User: The target is a bacterial mitomycin resistance protein, and the binder is a nanobody.

Target: MNPAKVDRKHLLHLTDLPNVGPACEKDLQRIGIRVAAQLRGRDAYDMYAQLCLRTGVLHDPCVIDVFLSITRFMQGEAPRPWWAFSAERKATLASEAPLSLG

Starting nanobody: QVQLVETGGGLVQPGGSLRLSCTASGFAIRDSILNWVRQAPGKGLEWLSSIVGIIGRALYADSVKGRFTISRDNAKNTLYLQMNSLQPDDTAVYFCAKNDGYDGPGELDYWGQGTQVTVSS

Predicted starting complex, target first:
Amino acid sequence: MNPAKVDRKHLLHLTDLPNVGPACEKDLQRIGIRVAAQLRGRDAYDMYAQLCLRTGVLHDPCVIDVFLSITRFMQGEAPRPWWAFSAERKATLASEAPLSLG
Amino acid sequence: QVQLVETGGGLVQPGGSLRLSCTASGFAIRDSILNWVRQAPGKGLEWLSSIVGIIGRALYADSVKGRFTISRDNAKNTLYLQMNSLQPDDTAVYFCAKNDGYDGPGELDYWGQGTQVTVSS
Repeated sequence: MNPAKVDRKHLLHLTDLPNVGPACEKDLQRIGIRVAAQLRGRDAYDMYAQLCLRTGVLHDPCVIDVFLSITRFMQGEAPRPWWAFSAERKATLASEAPLSLG
Repeated sequence: QVQLVETGGGLVQPGGSLRLSCTASGFAIRDSILNWVRQAPGKGLEWLSSIVGIIGRALYADSVKGRFTISRDNAKNTLYLQMNSLQPDDTAVYFCAKNDGYDGPGELDYWGQGTQVTVSS
């Protein structure tokens, strides 16, 4: 959904989340996310890694930006367009920080 | 021509450590999903760990979590598996494998020859 149209009180479908269309909804379902509440406590980079492993392919890095936008929104931040997260993602990836997933 | 070559296997005592290397050619490991898989004598293949492309994030099987660490050196195009607290049950042939990017059930299409790890009391 366009972030400007998101209503925090009406999250019935994953597509009600900022930046989430039908393709992103399918990707979230592939990694076991079926409702918005399941995003609480999730890490966007871990979600991207799980998606890549489940599909066997590397996805466009802007998918990380979408996952950042929805995890931050579910933490209480205002809905923002996905490109607002691109600088943070690029800085994180430039550091090559290793992360173990639990 | 994609090639993967594992090295660093050998005989180690229980509780010991070993580091495996996988040198890749024909593709950049930075742009790939790479995996460690093992096969114990008389058993099927067991996925151990993966490292995901440009994000450098690692995933582990529960059986090795906390003992094994996947890493890589993009400049050397080399994948590593650091294995600590080794036990006789870790005795296996260890393979590195690459996902082909096939839009199917995450198949591993390119494999190295394997390196033998033997943990002997």

What is the site like?

Reply: It includes a helical surface with target Tyr45, Asp46, Tyr48, Ala49, Cys52 and Leu53, flanked by Asp43 and the Gly56 to Leu58 loop, plus Leu93 and the loop beyond it. Numbering is sequential along each chain, not an antibody scheme. All structures and effects here come from comparing computed predictions, not from measurements.

User: What does I55W+L59V do to the nanobody?

Reply: In CDR2, Ile55 rests against target Tyr48, Ala49 and Leu93, and Leu59 against target Ala49, Gln50 and Leu53. The pair is computed to be unfavorable, so the start remains the reference, the best design so far. No reliable pose emerges. Tryptophan may be too bulky, but neither replacement is isolated.

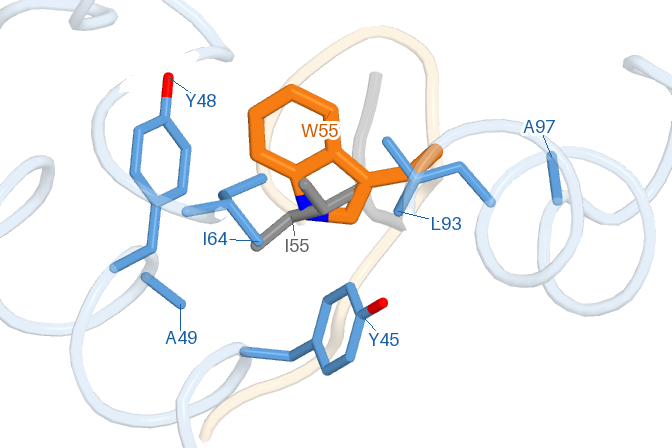
I55W is shown with target Tyr48, Ala49 and Leu93, the old side chain gray, the new one orange and target residues blue. The close-ups each come from a single predicted structure, whose polar contacts are dashed; the text goes by what most predictions agree on, which may be fewer bonds.

User: And I55V?

Reply: Starting from the same isoleucine contacts, this is computed to be favorable and becomes the reference. Valine keeps target Tyr48 and Ala49, the pose shifts, and binder Val52 gains target Leu53. Losing a methyl group probably lets CDR2 settle better against the helix.

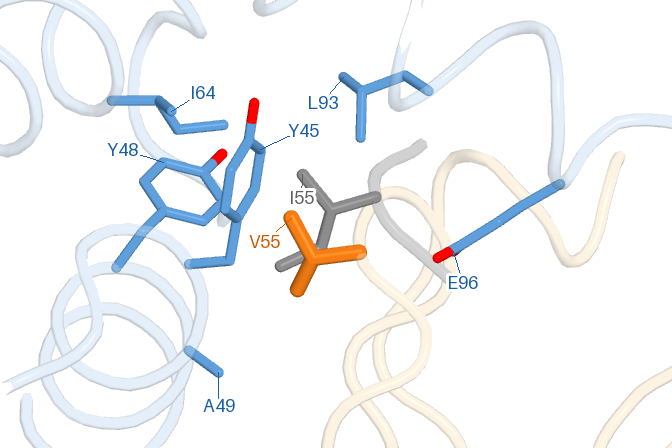
I55V is shown with target Tyr45, Tyr48, Ala49 and Leu93.

User: What about R57P+L59V?

Reply: Arg57 in CDR2 forms salt bridges with target Asp43 and Asp46 and lies against Tyr45 and Ala49; binder Leu59 meets target Leu53. The design is computed to be strongly unfavorable and has no dependable pose. Proline removes the charge and constrains the backbone, which could explain this, though L59V may contribute.

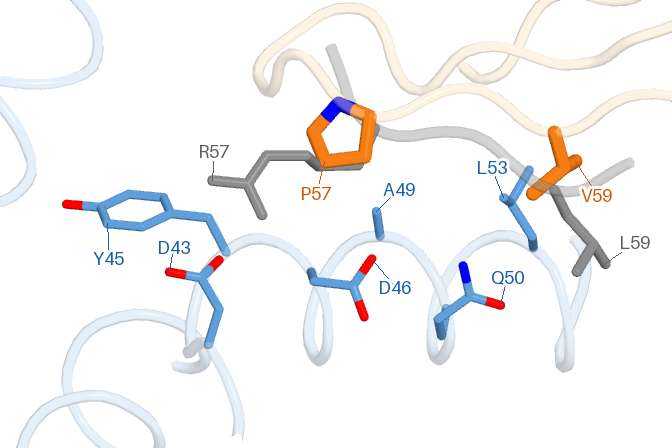
R57P+L59V is shown with target Asp43, Asp46 and Leu53.

User: How does G56N fare?

Reply: Gly56 in CDR2 only grazes target Glu96. Replacing it is computed to be unfavorable. Asparagine brushes target Glu96, Ala97 and Pro98, faint contacts that do not explain the loss.

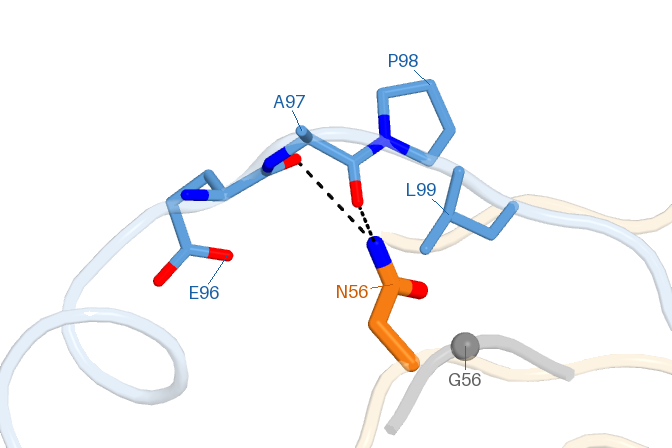
G56N is shown with target Glu96, Ala97, Pro98 and Leu99.

User: What about S32A+I54L+D109G?

Reply: Ser32 in CDR1 skims target Leu58, Ile54 in CDR2 contacts target Tyr48 and Leu93, and Asp109 in CDR3 has no stable partner. Together the replacements are computed to be favorable, and all enter the reference. Leu54 adds target Pro61, and binder Asn99 gains a hydrogen bond to the target's Gly56 backbone; contacts at the other two positions are unchanged. Leucine's shape may suit this nonpolar patch, but its share is unknown.

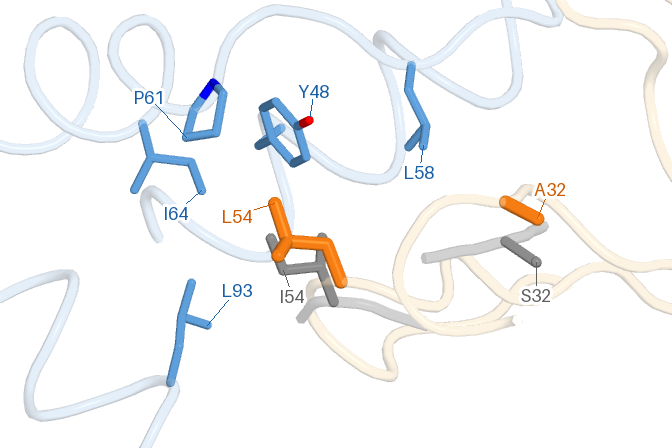
S32A+I54L is shown with target Tyr48, Leu58, Pro61 and Leu93.

User: And L54V+R57N+D103E?

Reply: Leu54 covers target Tyr48, Pro61 and Leu93, Arg57 pairs with target Asp43 and Asp46, and Asp103 in CDR3 makes no lasting contact. The result is computed to be strongly unfavorable. Val54 hardly reaches its patch, and Asn57 loses the salt bridges. These losses seem to outweigh Glu103's new salt bridge with target Arg30.

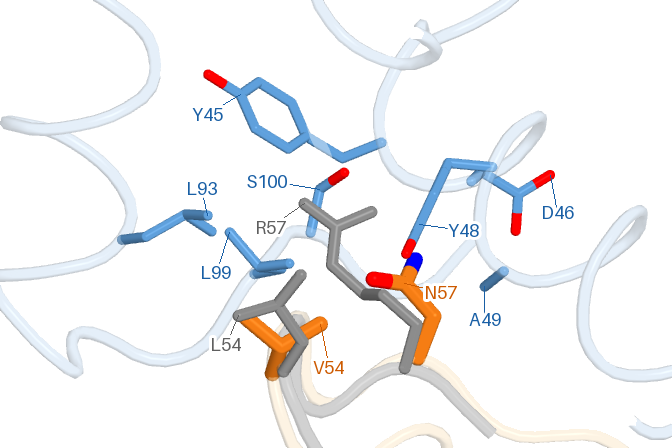
L54V+R57N is shown with target Asp46, Tyr48, Ala49 and Leu93.

User: What does D31Y+S50V do?

Reply: Asp31 in CDR1 and Ser50 in CDR2 lightly touch target Leu58 and Leu53, respectively. This design is computed to be unfavorable. Tyr31 stays marginal and Val50 presses on target Leu53, but binder Asn99 loses its hydrogen bond, perhaps the greater effect.

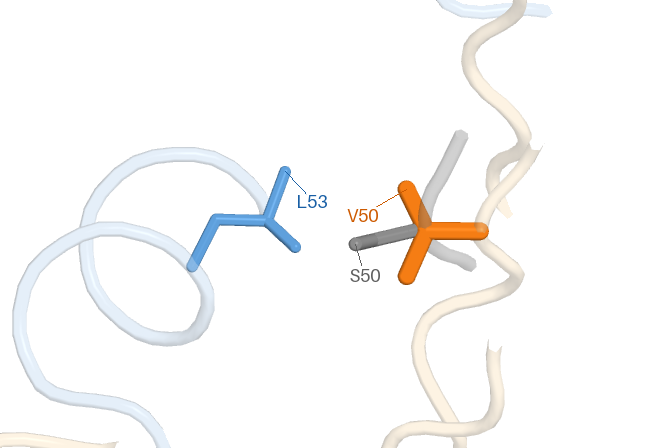
S50V is shown with target Leu53.

User: And L34M?

Reply: Leu34 in CDR1 has no consistent target contact. Its replacement is computed to be unfavorable. Methionine has none either, so any cause is probably indirect, such as altered support for the loop.

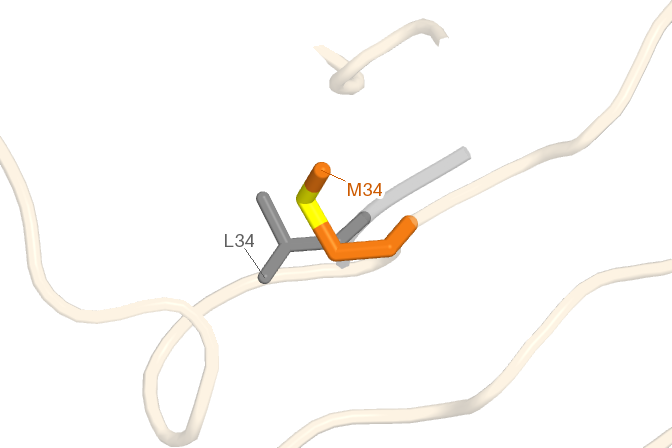
L34M is shown with no target residue near enough to draw.

User: What about D31Q+G53V+G101D?

Reply: Asp31 grazes target Leu58, Gly53 in CDR2 has no regular partner, and Gly101 in CDR3 skims target Val57. Computed to be favorable, this becomes the reference. The new residues touch as little as the old, while binder Arg57 gains target Leu101. A change in loop shape is possible, but the contacts single out no replacement.

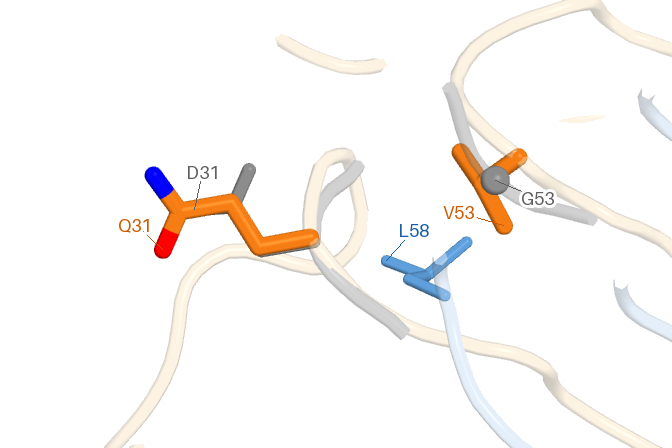
D31Q+G53V is shown with target Leu58.

User: How does V55L+A58I+P105K fare?

Reply: Val55 now sits among target Tyr45, Tyr48, Ala49 and Leu93. Ala58 in CDR2 brushes target Leu101, and Pro105 in CDR3 rests on target Thr55. The combination is computed to be highly unfavorable. Leu55 keeps only Tyr48 and Ala49, Ile58 and Lys105 touch little or nothing, and binder Val52 and Leu54 lose packing. Leucine may push CDR2 off the helix, and gains elsewhere apparently do not compensate.

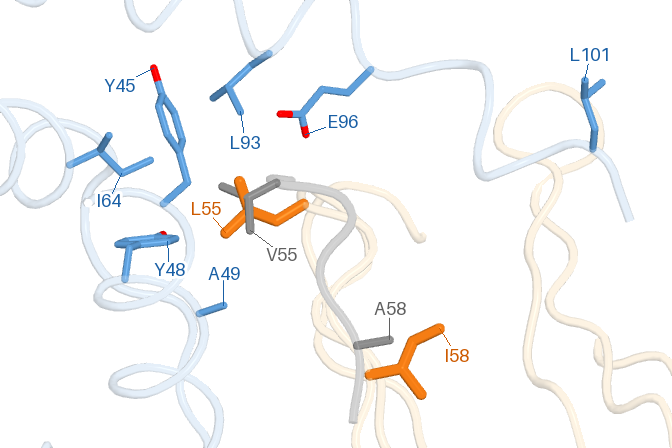
V55L+A58I is shown with target Tyr45, Tyr48, Ala49 and Leu101.

User: And G56N+P105G?

Reply: Binder Gly56 now skims target Leu99 and Ser100, while Pro105 meets target Thr55. This pair is computed to be favorable and joins the reference. Asn56 grazes target Pro98 and Leu99, and Gly105 has no stable contact, leaving the gain unexplained. Since G56N alone is unfavorable in an earlier reference, either P105G or the changed surroundings may matter.

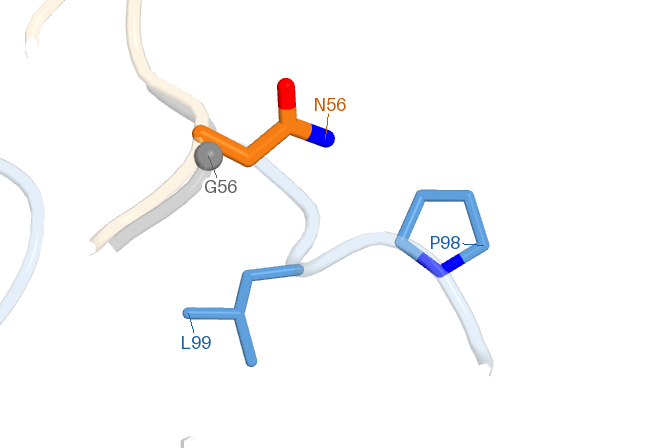
G56N is shown with target Pro98 and Leu99.

User: What does D103T do?

Reply: Asp103 just reaches target Val57. The change is computed to be neutral, so the reference stands. Thr103 has no lasting contact, and binder Ile33 gains target Leu58. The aspartate seems to contribute little.

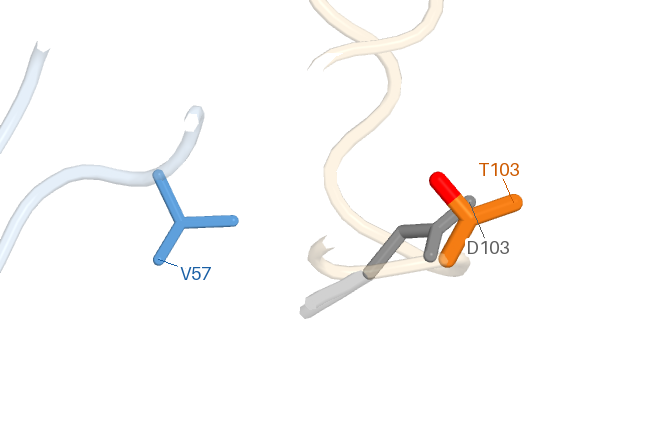
D103T is shown with target Val57.

User: What about V55W+R57W?

Reply: Val55 contacts target Tyr45, Tyr48 and Ala49; Arg57 pairs with target Asp43 and lies along Tyr45, Ala49 and Ser100. Replacing both is computed to be strongly unfavorable, and the pose becomes uncertain. Crowding by the large rings and loss of the charge are plausible causes.

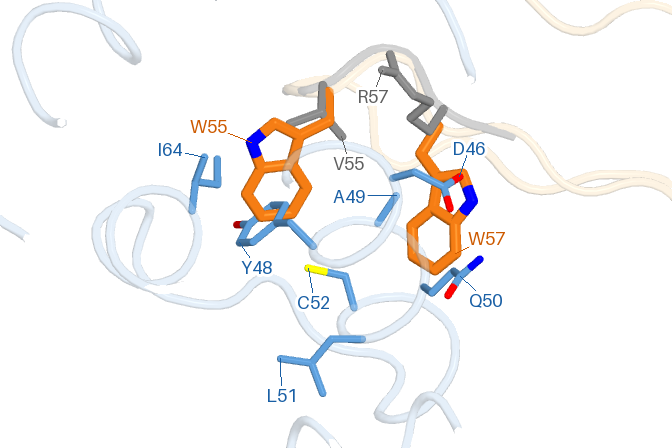
V55W+R57W is laid onto the reference pose, with target Asp46, Tyr48, Ala49 and Cys52.

User: And L54I+N56Y+D100N?

Reply: Leu54 meets target Tyr48 and Leu93, Asn56 brushes target Pro98 and Leu99, and Asp100 in CDR3 skims target Gly56 and Val57. Overall this is computed to be neutral and is not kept. Ile54 loses Tyr48, Tyr56 leans on Pro98, and Asn100 stays marginal, so gains and losses may cancel.

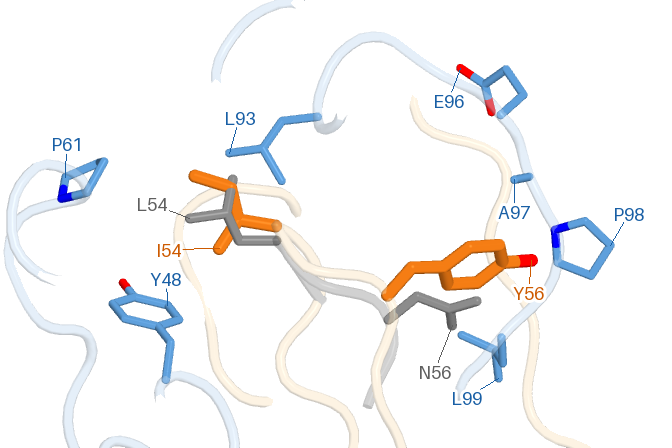
L54I+N56Y is shown with target Tyr48, Leu93 and Pro98.

User: How does S50N+R57K+D103E fare?

Reply: Ser50 and Asp103 graze target Leu53 and Val57, respectively, while Arg57 pairs with target Asp43. The design is computed to be highly unfavorable. Yet Lys57 keeps that salt bridge while trading target Ser100 for Asp46, Glu103 pairs with target Arg30, and Asn50 still grazes Leu53. The contacts do not account for so large a drop.

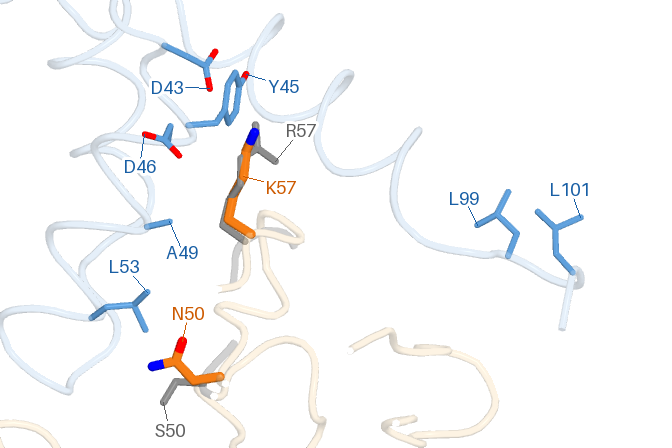
S50N+R57K is shown with target Asp43, Tyr45, Asp46 and Leu53.

User: What about V52F+V55G?

Reply: Val52 in CDR2 sits against target Ala49, Cys52 and Leu53, and Val55 against target Tyr45, Tyr48 and Ala49. This is computed to be strongly unfavorable, with no trustworthy pose. Phenylalanine may overfill one spot while glycine leaves the other empty.

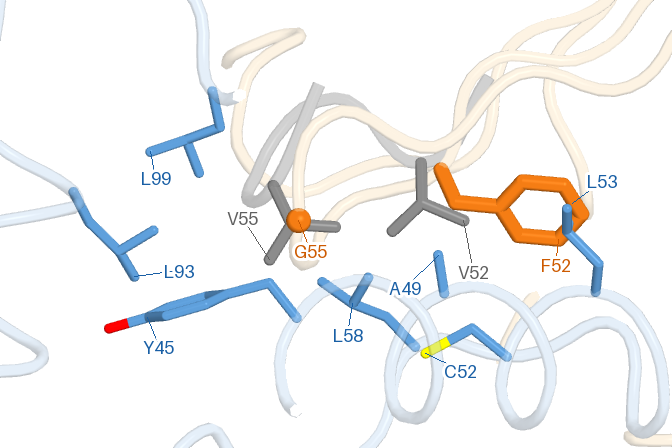
V52F+V55G is laid onto the reference pose, with target Tyr45, Ala49, Cys52 and Leu53.

User: And R57V?

Reply: Arg57 bridges to target Asp43 and contacts Tyr45, Ala49 and Ser100. Valine here is computed to be unfavorable. It keeps only Ala49, suggesting that arginine's charge, reach or both are useful.

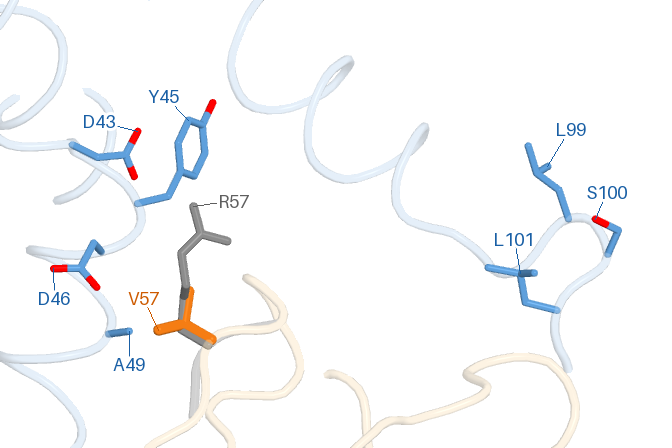
R57V is shown with target Asp43, Tyr45, Ala49 and Ser100.

User: Which design is best overall?

Reply: It is the reference carrying D31Q+S32A+G53V+I54L+I55V+G56N+G101D+P105G+D109G, computed to be far more favorable than the start, with a confidently predicted interface.

Its sequence: QVQLVETGGGLVQPGGSLRLSCTASGFAIRQAILNWVRQAPGKGLEWLSSIVVLVNRALYADSVKGRFTISRDNAKNTLYLQMNSLQPDDTAVYFCAKNDDYDGGGELGYWGQGTQVTVSS

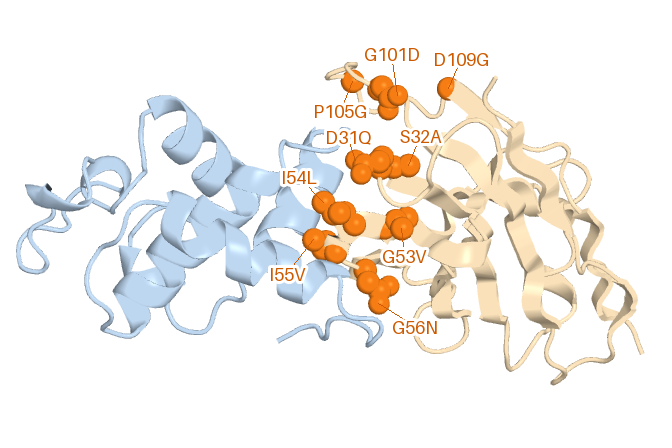
The final complex is shown with the target pale blue, the binder pale orange and side chains that differ from the start as orange spheres.

User: What does this target want from a binder?

Reply: The predictions favor modestly sized nonpolar side chains in CDR2: Val52 on target Ala49, Cys52 and Leu53; Leu54 on target Tyr48 and Leu93; Val55 on target Tyr45, Tyr48 and Ala49; and Leu59 on target Leu53. Among these, only valine over isoleucine at 55 is isolated by a single replacement.

They also favor arginine at binder position 57, reaching target Asp43. Beside the helix, binder Ile33 covers target Cys52, Gly56 and Val57, and binder Asn99 hydrogen bonds to the target's Gly56 backbone, though neither position is varied.

They argue against replacing binder Arg57 and against methionine at 34. Less certainly, because the replacements come in combinations, they discourage bulk at 52 or 55, glycine at 55, and valine at 54 or 59. An added contact or salt bridge at the edge does not ensure better predicted binding, especially when central packing is lost.